Fitting a nanobody to a ModE-family regulator

How does a binder grip a largely helical surface where greasy side chains lie among polar and charged ones? Covering hydrocarbon is favorable, but covering a polar group is costly unless a new partner replaces its water. That is the problem on our target, a putative ModE-family transcriptional regulator from Chthoniobacter.

Target sequence: MTEPTLKVRVRIMNDEQIAFGPGKAQLLESLLATGSLNRTASLMKMSYVKALSLARTMNEQFAQPLVELARGGKQGGGTHVTELGRKVLAEYQAMADATEKAARPSWLRLRKLLRA

Starting nanobody: EVQLVESGGGLVQPGGSLRLSCAASGRTSGIRSMAWFRQAPGQEREFVAGILLLFGTTLYADSVRGRFTNSRDNSKNTLYLQMNSLRAEDTAVYYCAAALRPLSPGPTGPSGFDYWGQGTLVTVSS

This is the structural model for those sequences.
Amino acid sequence: MTEPTLKVRVRIMNDEQIAFGPGKAQLLESLLATGSLNRTASLMKMSYVKALSLARTMNEQFAQPLVELARGGKQGGGTHVTELGRKVLAEYQAMADATEKAARPSWLRLRKLLRA
Amino acid sequence: EVQLVESGGGLVQPGGSLRLSCAASGRTSGIRSMAWFRQAPGQEREFVAGILLLFGTTLYADSVRGRFTNSRDNSKNTLYLQMNSLRAEDTAVYYCAAALRPLSPGPTGPSGFDYWGQGTLVTVSS
Repeated sequence: MTEPTLKVRVRIMNDEQIAFGPGKAQLLESLLATGSLNRTASLMKMSYVKALSLARTMNEQFAQPLVELARGGKQGGGTHVTELGRKVLAEYQAMADATEKAARPSWLRLRKLLRA
Repeated sequence: EVQLVESGGGLVQPGGSLRLSCAASGRTSGIRSMAWFRQAPGQEREFVAGILLLFGTTLYADSVRGRFTNSRDNSKNTLYLQMNSLRAEDTAVYYCAAALRPLSPGPTGPSGFDYWGQGTLVTVSS
């Protein structure tokens, strides 16, 4: 039997579009771990085409690319997270941590009200 | 400083199962990834399974995919490795490792990990 947990999701909005959020953060994290967009897509349970679209959409939201996409059509080989991508992911992680910390007193009180 | 303590190793017959645990203590809030490595006699440590802690994404070596399951408790302080359908070649000392950063690409090698446990022996023998 699992105890309830708090999960905090942060979304940065540009009008009604998500400029950066959980999906794009997971893409960066997975790409750092694999170095392969094809394997990243597999880990995220999405098609290669969808993962590529997500990467391109993410790059469009920033002044410089967060992901350098492989040249010549190789599926994921040589694809990497740029230095800006690493910085953006680090700030996202810090933001999520800070938000969760700030919410903790209220979370603890709410947890006592949940069914045991 | 982070301390990692493995447990759950032992002797098991081929086809059997074991569940390894890795308890993390100390200043764990900065840990971004954890992994299991194993080392058979005369071999280098090899990556077995990893977890990226922000979203719980799991990675597996090809040799264990489909047989081993990496998981973590709700406190995020204990990493588990459920090992099913064990084979003689799974015999090794299994190590828990933790890093202050997400896993890096390439051969997932031990140099990317900041903290290590002392290991737990798994023997698969008839």

Structures and outcomes alike come from computer prediction, with nothing measured. Numbering is sequential along each chain, not by an antibody scheme. Each step alters the running best, initially the starting nanobody, and substitutions always belong to the binder.

Q: We begin in CDR2, where binder L52 rests on target E29 and A33, and L54 on target Y92 and Q93. Is binding predicted to improve with L to S at position 52 and L to Q at position 54?

A: No, it is predicted to worsen, so both leucines stay. No reliable pose emerges. Polar replacements probably sacrifice nonpolar cover, though either could be responsible.

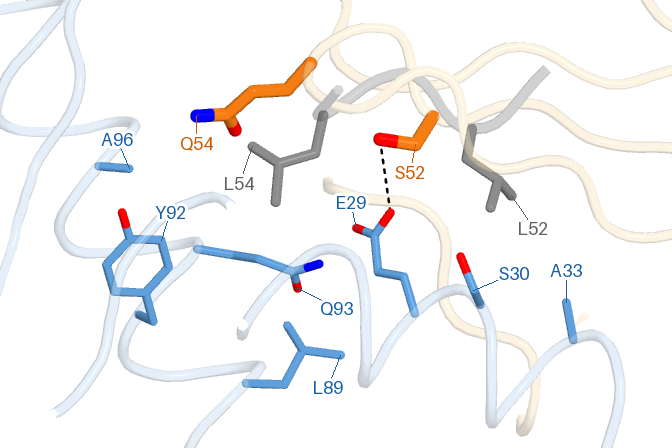
Substitutions L52S and L54Q near target E29, A33, Y92 and Q93, with old side chains gray, new ones orange and target residues blue. Only one of the repeated predictions is pictured each time, with dashes for its possible hydrogen bonds; only those that persist from model to model count as bonds in the text.

Q: I might order a variant with R to H at position 32, F to W at position 55 and S to Y at position 104. In CDR1, R32 meets target Q93 and forms a salt bridge with D97. F55 covers target P22, A25 and Q26, while S104 in CDR3 grazes target L32 and A33. Better or worse?

A: Worse; predicted binding drops, and we discard it. Its placement is uncertain. A lost charge pair or crowding by larger rings could explain this.

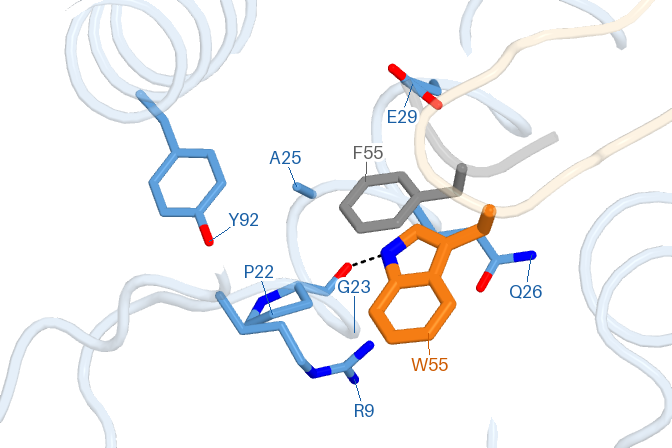
F55W beside target P22, A25, Q26 and Y92.

Q: What do F to G at position 55, L to V at position 103 and P to T at position 105 do to affinity? Besides F55's patch, this involves L103, which lies on target A33 and shares a backbone hydrogen bond with it, and P105, against target L32 and G35.

A: They leave predicted affinity about level and are not kept. The pose shifts, and V103 and T105 only brush target A33. New backbone hydrogen bonds from G55 and L53 to target E29 may offset the lost packing.

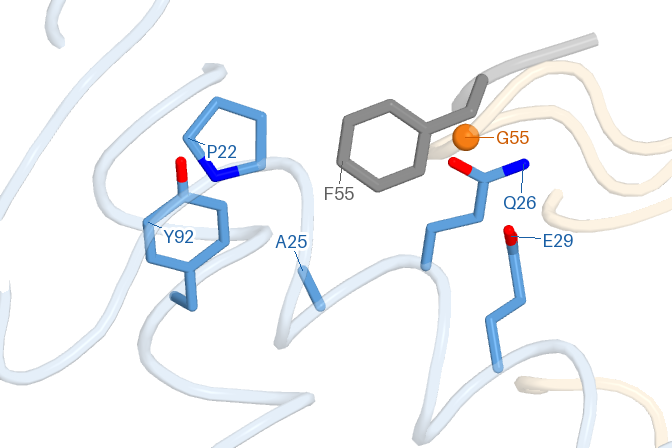
F55G with target P22, A25, Q26 and E29.

Q: Binder P102 touches target E29 and L32, and L103 holds target A33. Does P to G at position 102 with L to K at position 103 improve binding?

A: No, the prediction is about the same, so the running best stands. Neither new residue keeps a stable contact, and P105 leaves target G35. The contacts do not explain why this costs so little.

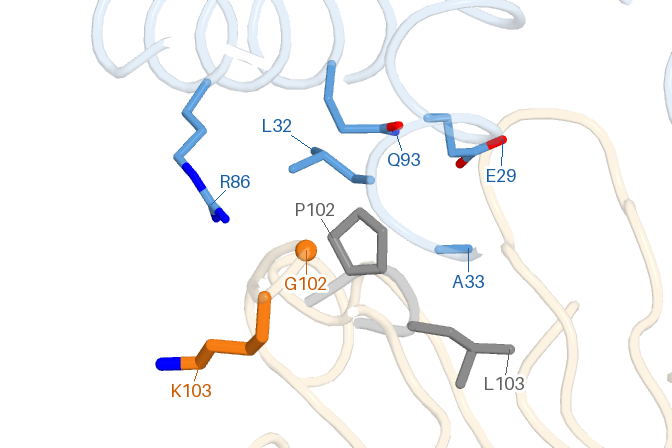
P102G and L103K near target E29, L32 and A33.

Q: Should I order L to P at position 54 with T to W at position 58? L54 lies against target Y92 and Q93, and T58 skims target L43.

A: Predicted binding falls, so we pass. There is no dependable pose. Proline might distort CDR2, or tryptophan might be too large.

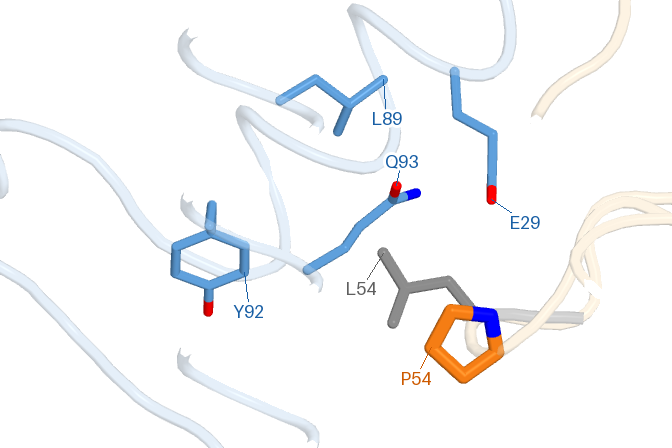
L54P beside target Y92 and Q93.

Q: A basic question: what does P to N at position 105, replacing the ring against target L32 and G35, do to affinity?

A: It raises predicted affinity, giving a new running best. N105 makes a backbone-to-backbone hydrogen bond with target L32, and G106 makes one with target A33. Removing proline frees a backbone NH and loosens the loop, which probably allows this pairing.

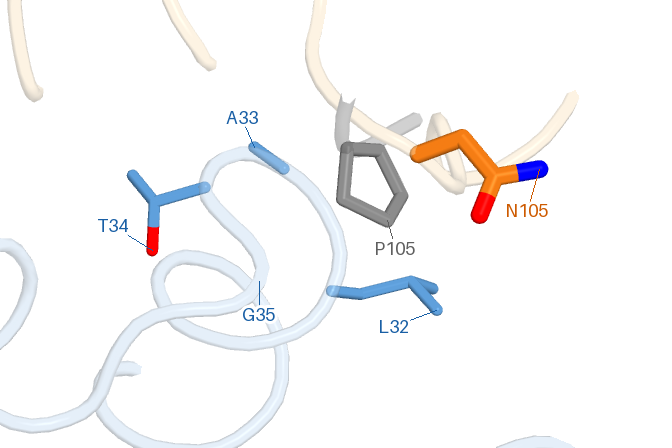
P105N alongside target L32, A33, T34 and G35.

Q: Is binding better with R to H at position 32, L to R at position 53 and S to F at position 104? R32 still contacts target Q93 and D97, L53 grazes target E29, and S104 now rests on target L32.

A: No, it is modelled as worse, with no settled pose, and we drop it. As before, H32 arrives with an aromatic residue at 104, so their effects remain entangled.

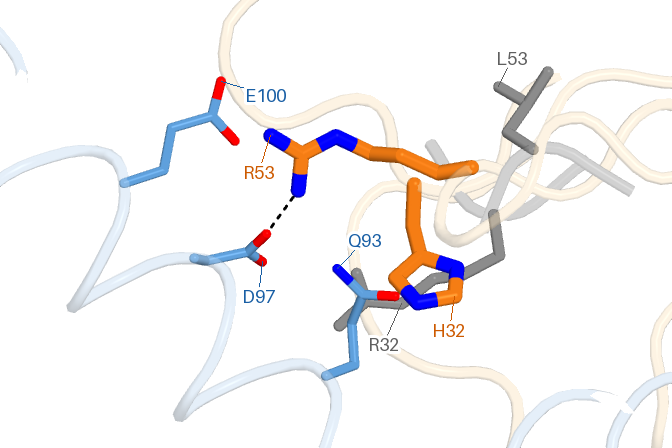
R32H and L53R with target Q93, D97 and E100.

Q: I am considering T to L at position 57, P to R at position 102 and N to I at position 105. T57 hydrogen-bonds to target Q26 and touches L43, P102 sits on target L32 and L89, and N105 pairs with the target backbone. Better or worse?

A: Much worse in the prediction, so none is kept. No pose is trustworthy. Losing a hydroxyl and putting a charge against leucines are both plausible costs.

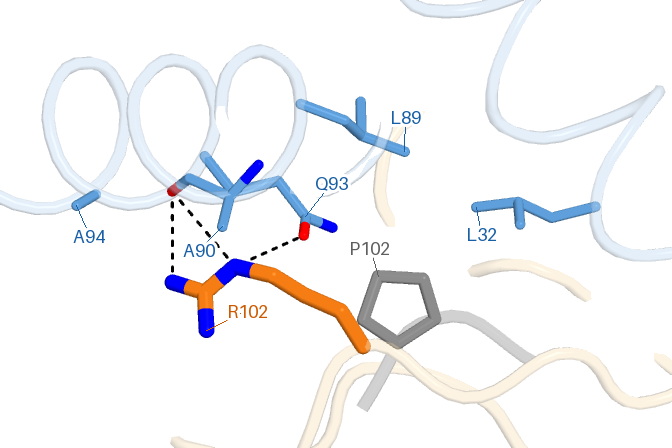
P102R near target L32, L89 and A90.

Q: How does affinity respond to R to K at position 32 and P to F at position 102? The arginine engages target Q93 and D97, and the proline target L32 and L89.

A: Predicted affinity rises, and both carry forward. K32 keeps target Q93 but loses the salt bridge, while F102 covers target L32, L89 and now A90. A broad ring plausibly suits this greasy patch, although neither substitution is tested alone.

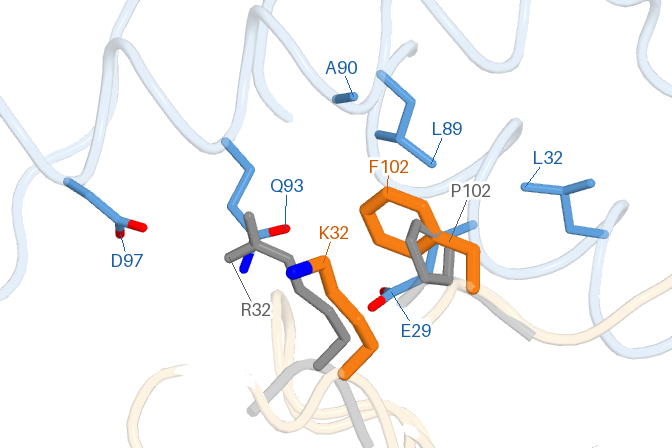
P102F and R32K among target L32, L89, A90, Q93 and D97.

Q: Do L to A at position 53, F to Q at position 55 and L to E at position 59 improve binding? L53 brushes target E29, F55 spans target R9, P22, A25 and Q26, and L59 meets target L43.

A: No, predicted binding is far worse, and we reject them. The binder finds no convincing position, perhaps because CDR2 loses so much nonpolar surface at once.

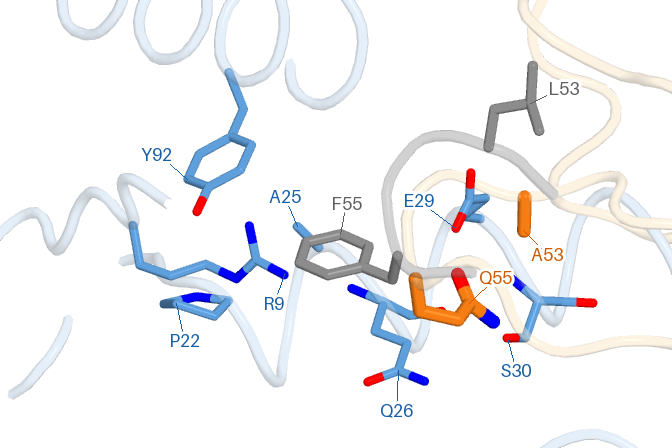
F55Q and L53A, overlaid on the earlier design's pose, near target P22, A25, Q26 and E29.

Q: Would you order N to P at position 105 with G to R at position 106? N105 bonds to target L32's backbone and touches H80, while G106 lightly contacts target L32 through G35.

A: Expected binding drops, so the running best is unchanged. Neither replacement holds a lasting contact, although P107 reaches target A33. Restoring proline probably undoes the backbone pairing, and arginine may add to the loss.

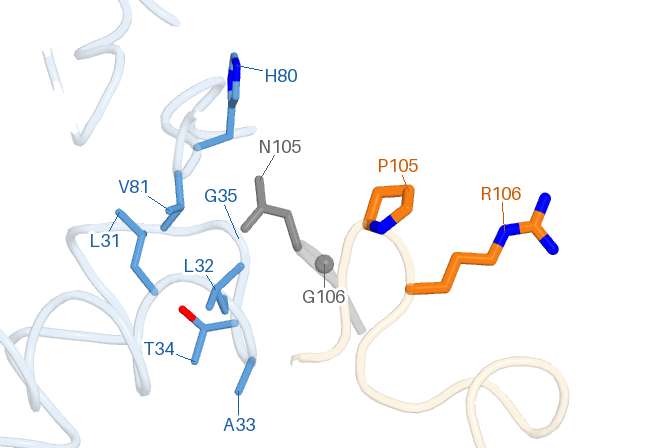
N105P and G106R beside target L32 through G35 and H80.

Q: What happens to affinity with T to D at position 57 and G to K at position 106? T57 still meets target Q26 and L43, and G106 skirts target L32 through G35.

A: Predicted affinity falls sharply, and both are discarded. The pose is unresolved. Aspartate could repel target E29, and lysine may not fit where glycine does.

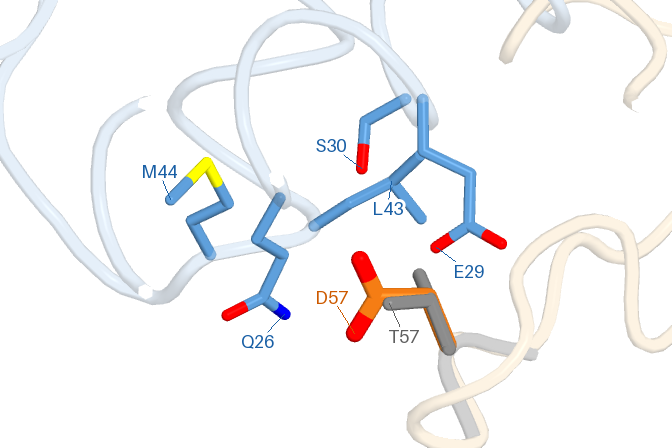
T57D, overlaid on the earlier design's pose, with target Q26, E29, S30 and L43.

Q: Is binding improved by L to K at position 54, T to V at position 57 and F to Y at position 102? L54 touches target Q93 and bonds through its backbone to E29. T57 bonds to target Q26, and F102 covers target L32, L89 and A90.

A: No, it is computed to be much worse, without a credible pose, so we keep none. Valine removes a hydrogen-bonding group, while lysine and tyrosine add polarity at nonpolar side-chain contacts. Any could matter.

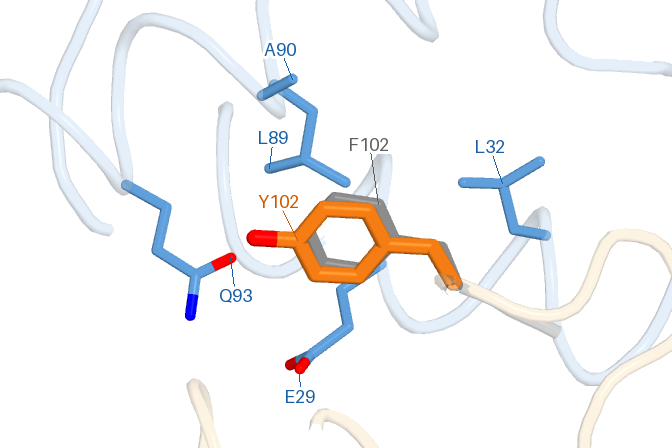
F102Y, overlaid on the earlier design's pose, near target L32, L89 and A90.

Q: I am weighing R to D at position 101 with S to R at position 104. R101 has no consistent partner, and S104 just reaches target L32, A33 and R86. Better or worse?

A: Better; predicted binding improves, and this becomes the running best. D101 forms a salt bridge with target R86. R104 forms one with target E83, though it also lies against the like-charged R86. Matching the two target charges probably outweighs that repulsion.

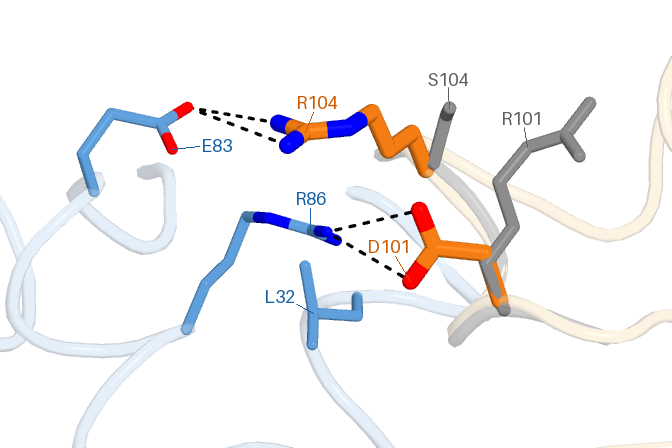
S104R and R101D with target E83 and R86.

Q: And what do L to G at position 52, L to V at position 53 and L to I at position 59 do to affinity? L52 rests on target E29 and A33, L53 grazes E29, and L59 touches target L43.

A: They raise it in the prediction, and all are kept. G52 and V53 only brush target E29, while I59 moves onto target A33. Binder I31 gains a backbone hydrogen bond to target Q93, K32 trades target Q93 for A90, and L54 gains target Y92. F55 loses target R9, and T57 its bond to target Q26. Smaller side chains may let the loops reseat.

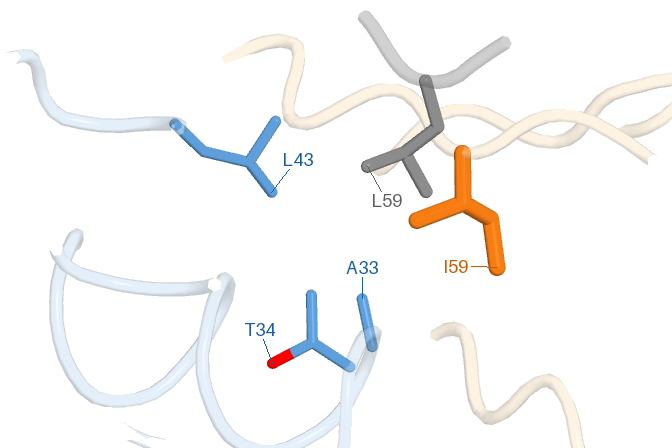
L59I near target A33, T34 and L43.

Q: With K32 against target A90 and I59 against target A33, does K to N at position 32 plus I to L at position 59 improve binding?

A: No, predicted binding is far worse, so both are dropped. N32 merely grazes target Q93, and L59 touches target A33 and T34. F102 gains target R86 and P107 gains target A33, but D101 loses its salt bridge and T57 loses its backbone bond and packing with target E29. Those indirect losses may outweigh the gains.

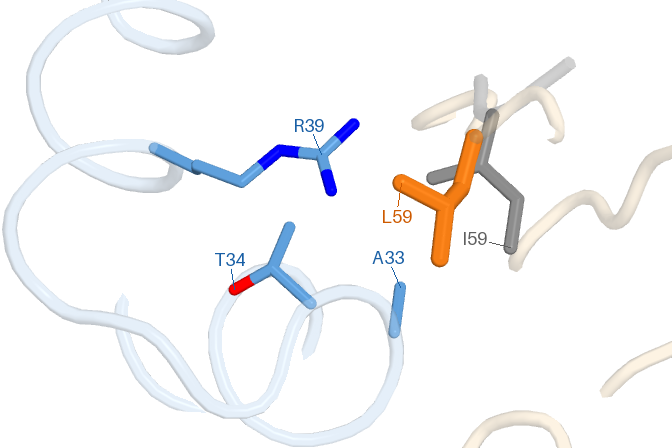
I59L beside target A33 and T34.

Q: Is K to R at position 32 with T to F at position 58 worth ordering? K32 lies on target A90, and T58 skims target L43.

A: Predicted binding drops steeply, so we leave it. No pose is secure. Arginine is accommodated in earlier designs, which casts suspicion on the ring at 58, but the reseated loops may no longer suit arginine either.

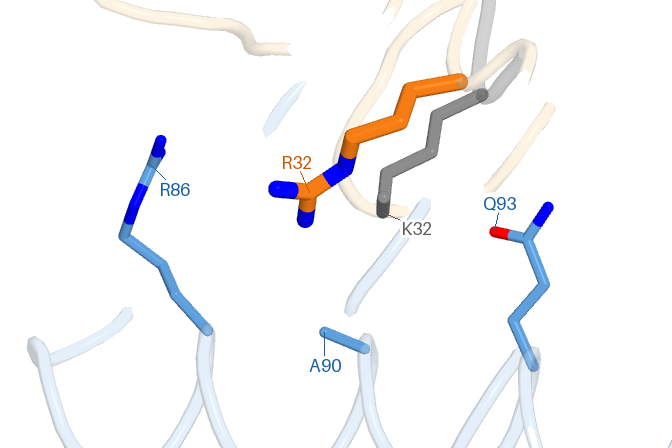
K32R, overlaid on the earlier design's pose, with target R86, A90 and Q93.

The overall best carries R32K, L52G, L53V, L59I, R101D, P102F, S104R and P105N. It is predicted to bind far better than the start, with a confidently modelled interface.

Final nanobody: EVQLVESGGGLVQPGGSLRLSCAASGRTSGIKSMAWFRQAPGQEREFVAGIGVLFGTTIYADSVRGRFTNSRDNSKNTLYLQMNSLRAEDTAVYYCAAALDFLRNGPTGPSGFDYWGQGTLVTVSS

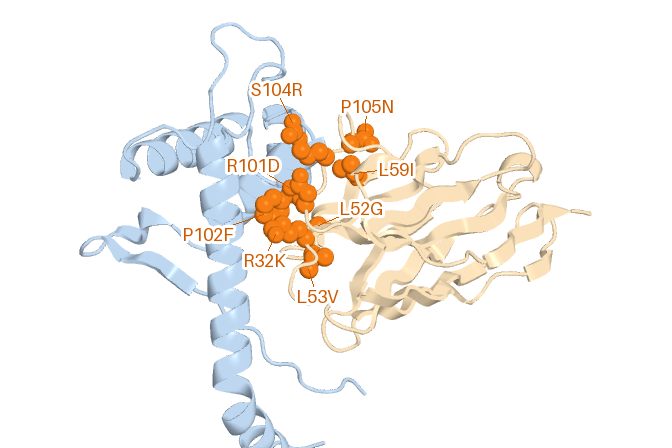
The final complex, with target pale blue, binder pale orange and side chains that differ from the start as orange spheres.

What does this target want? The predictions favor nonpolar cover: binder F102 over target L32, L89 and A90, L54 on target Y92 and Q93, F55 over target P22, A25, Q26 and Y92, and I59 and L103 on target A33. An earlier design tolerates losing F55 or L103, so neither is shown to be essential.

They also favor partners for polar groups. Target E29 hydrogen-bonds to the backbones of binder L54, F55 and T57, and the small, polar T57 also bonds to target S30. Acidic D101 pairs with target R86, the backbone of I31 with target Q93, and that of L103 with target A33. Lysine suits binder position 32, beside target A90. R104's salt bridge and N105's backbone bond are not evident in the final interface, so their lasting roles are less certain.

The predictions disfavor proline at binder position 105. More tentatively, since these substitutions come only in groups, they argue against replacing L54 or T57, aromatic rings at 58 or 104, long basic side chains at 106, and making CDR2's greasy contacts polar.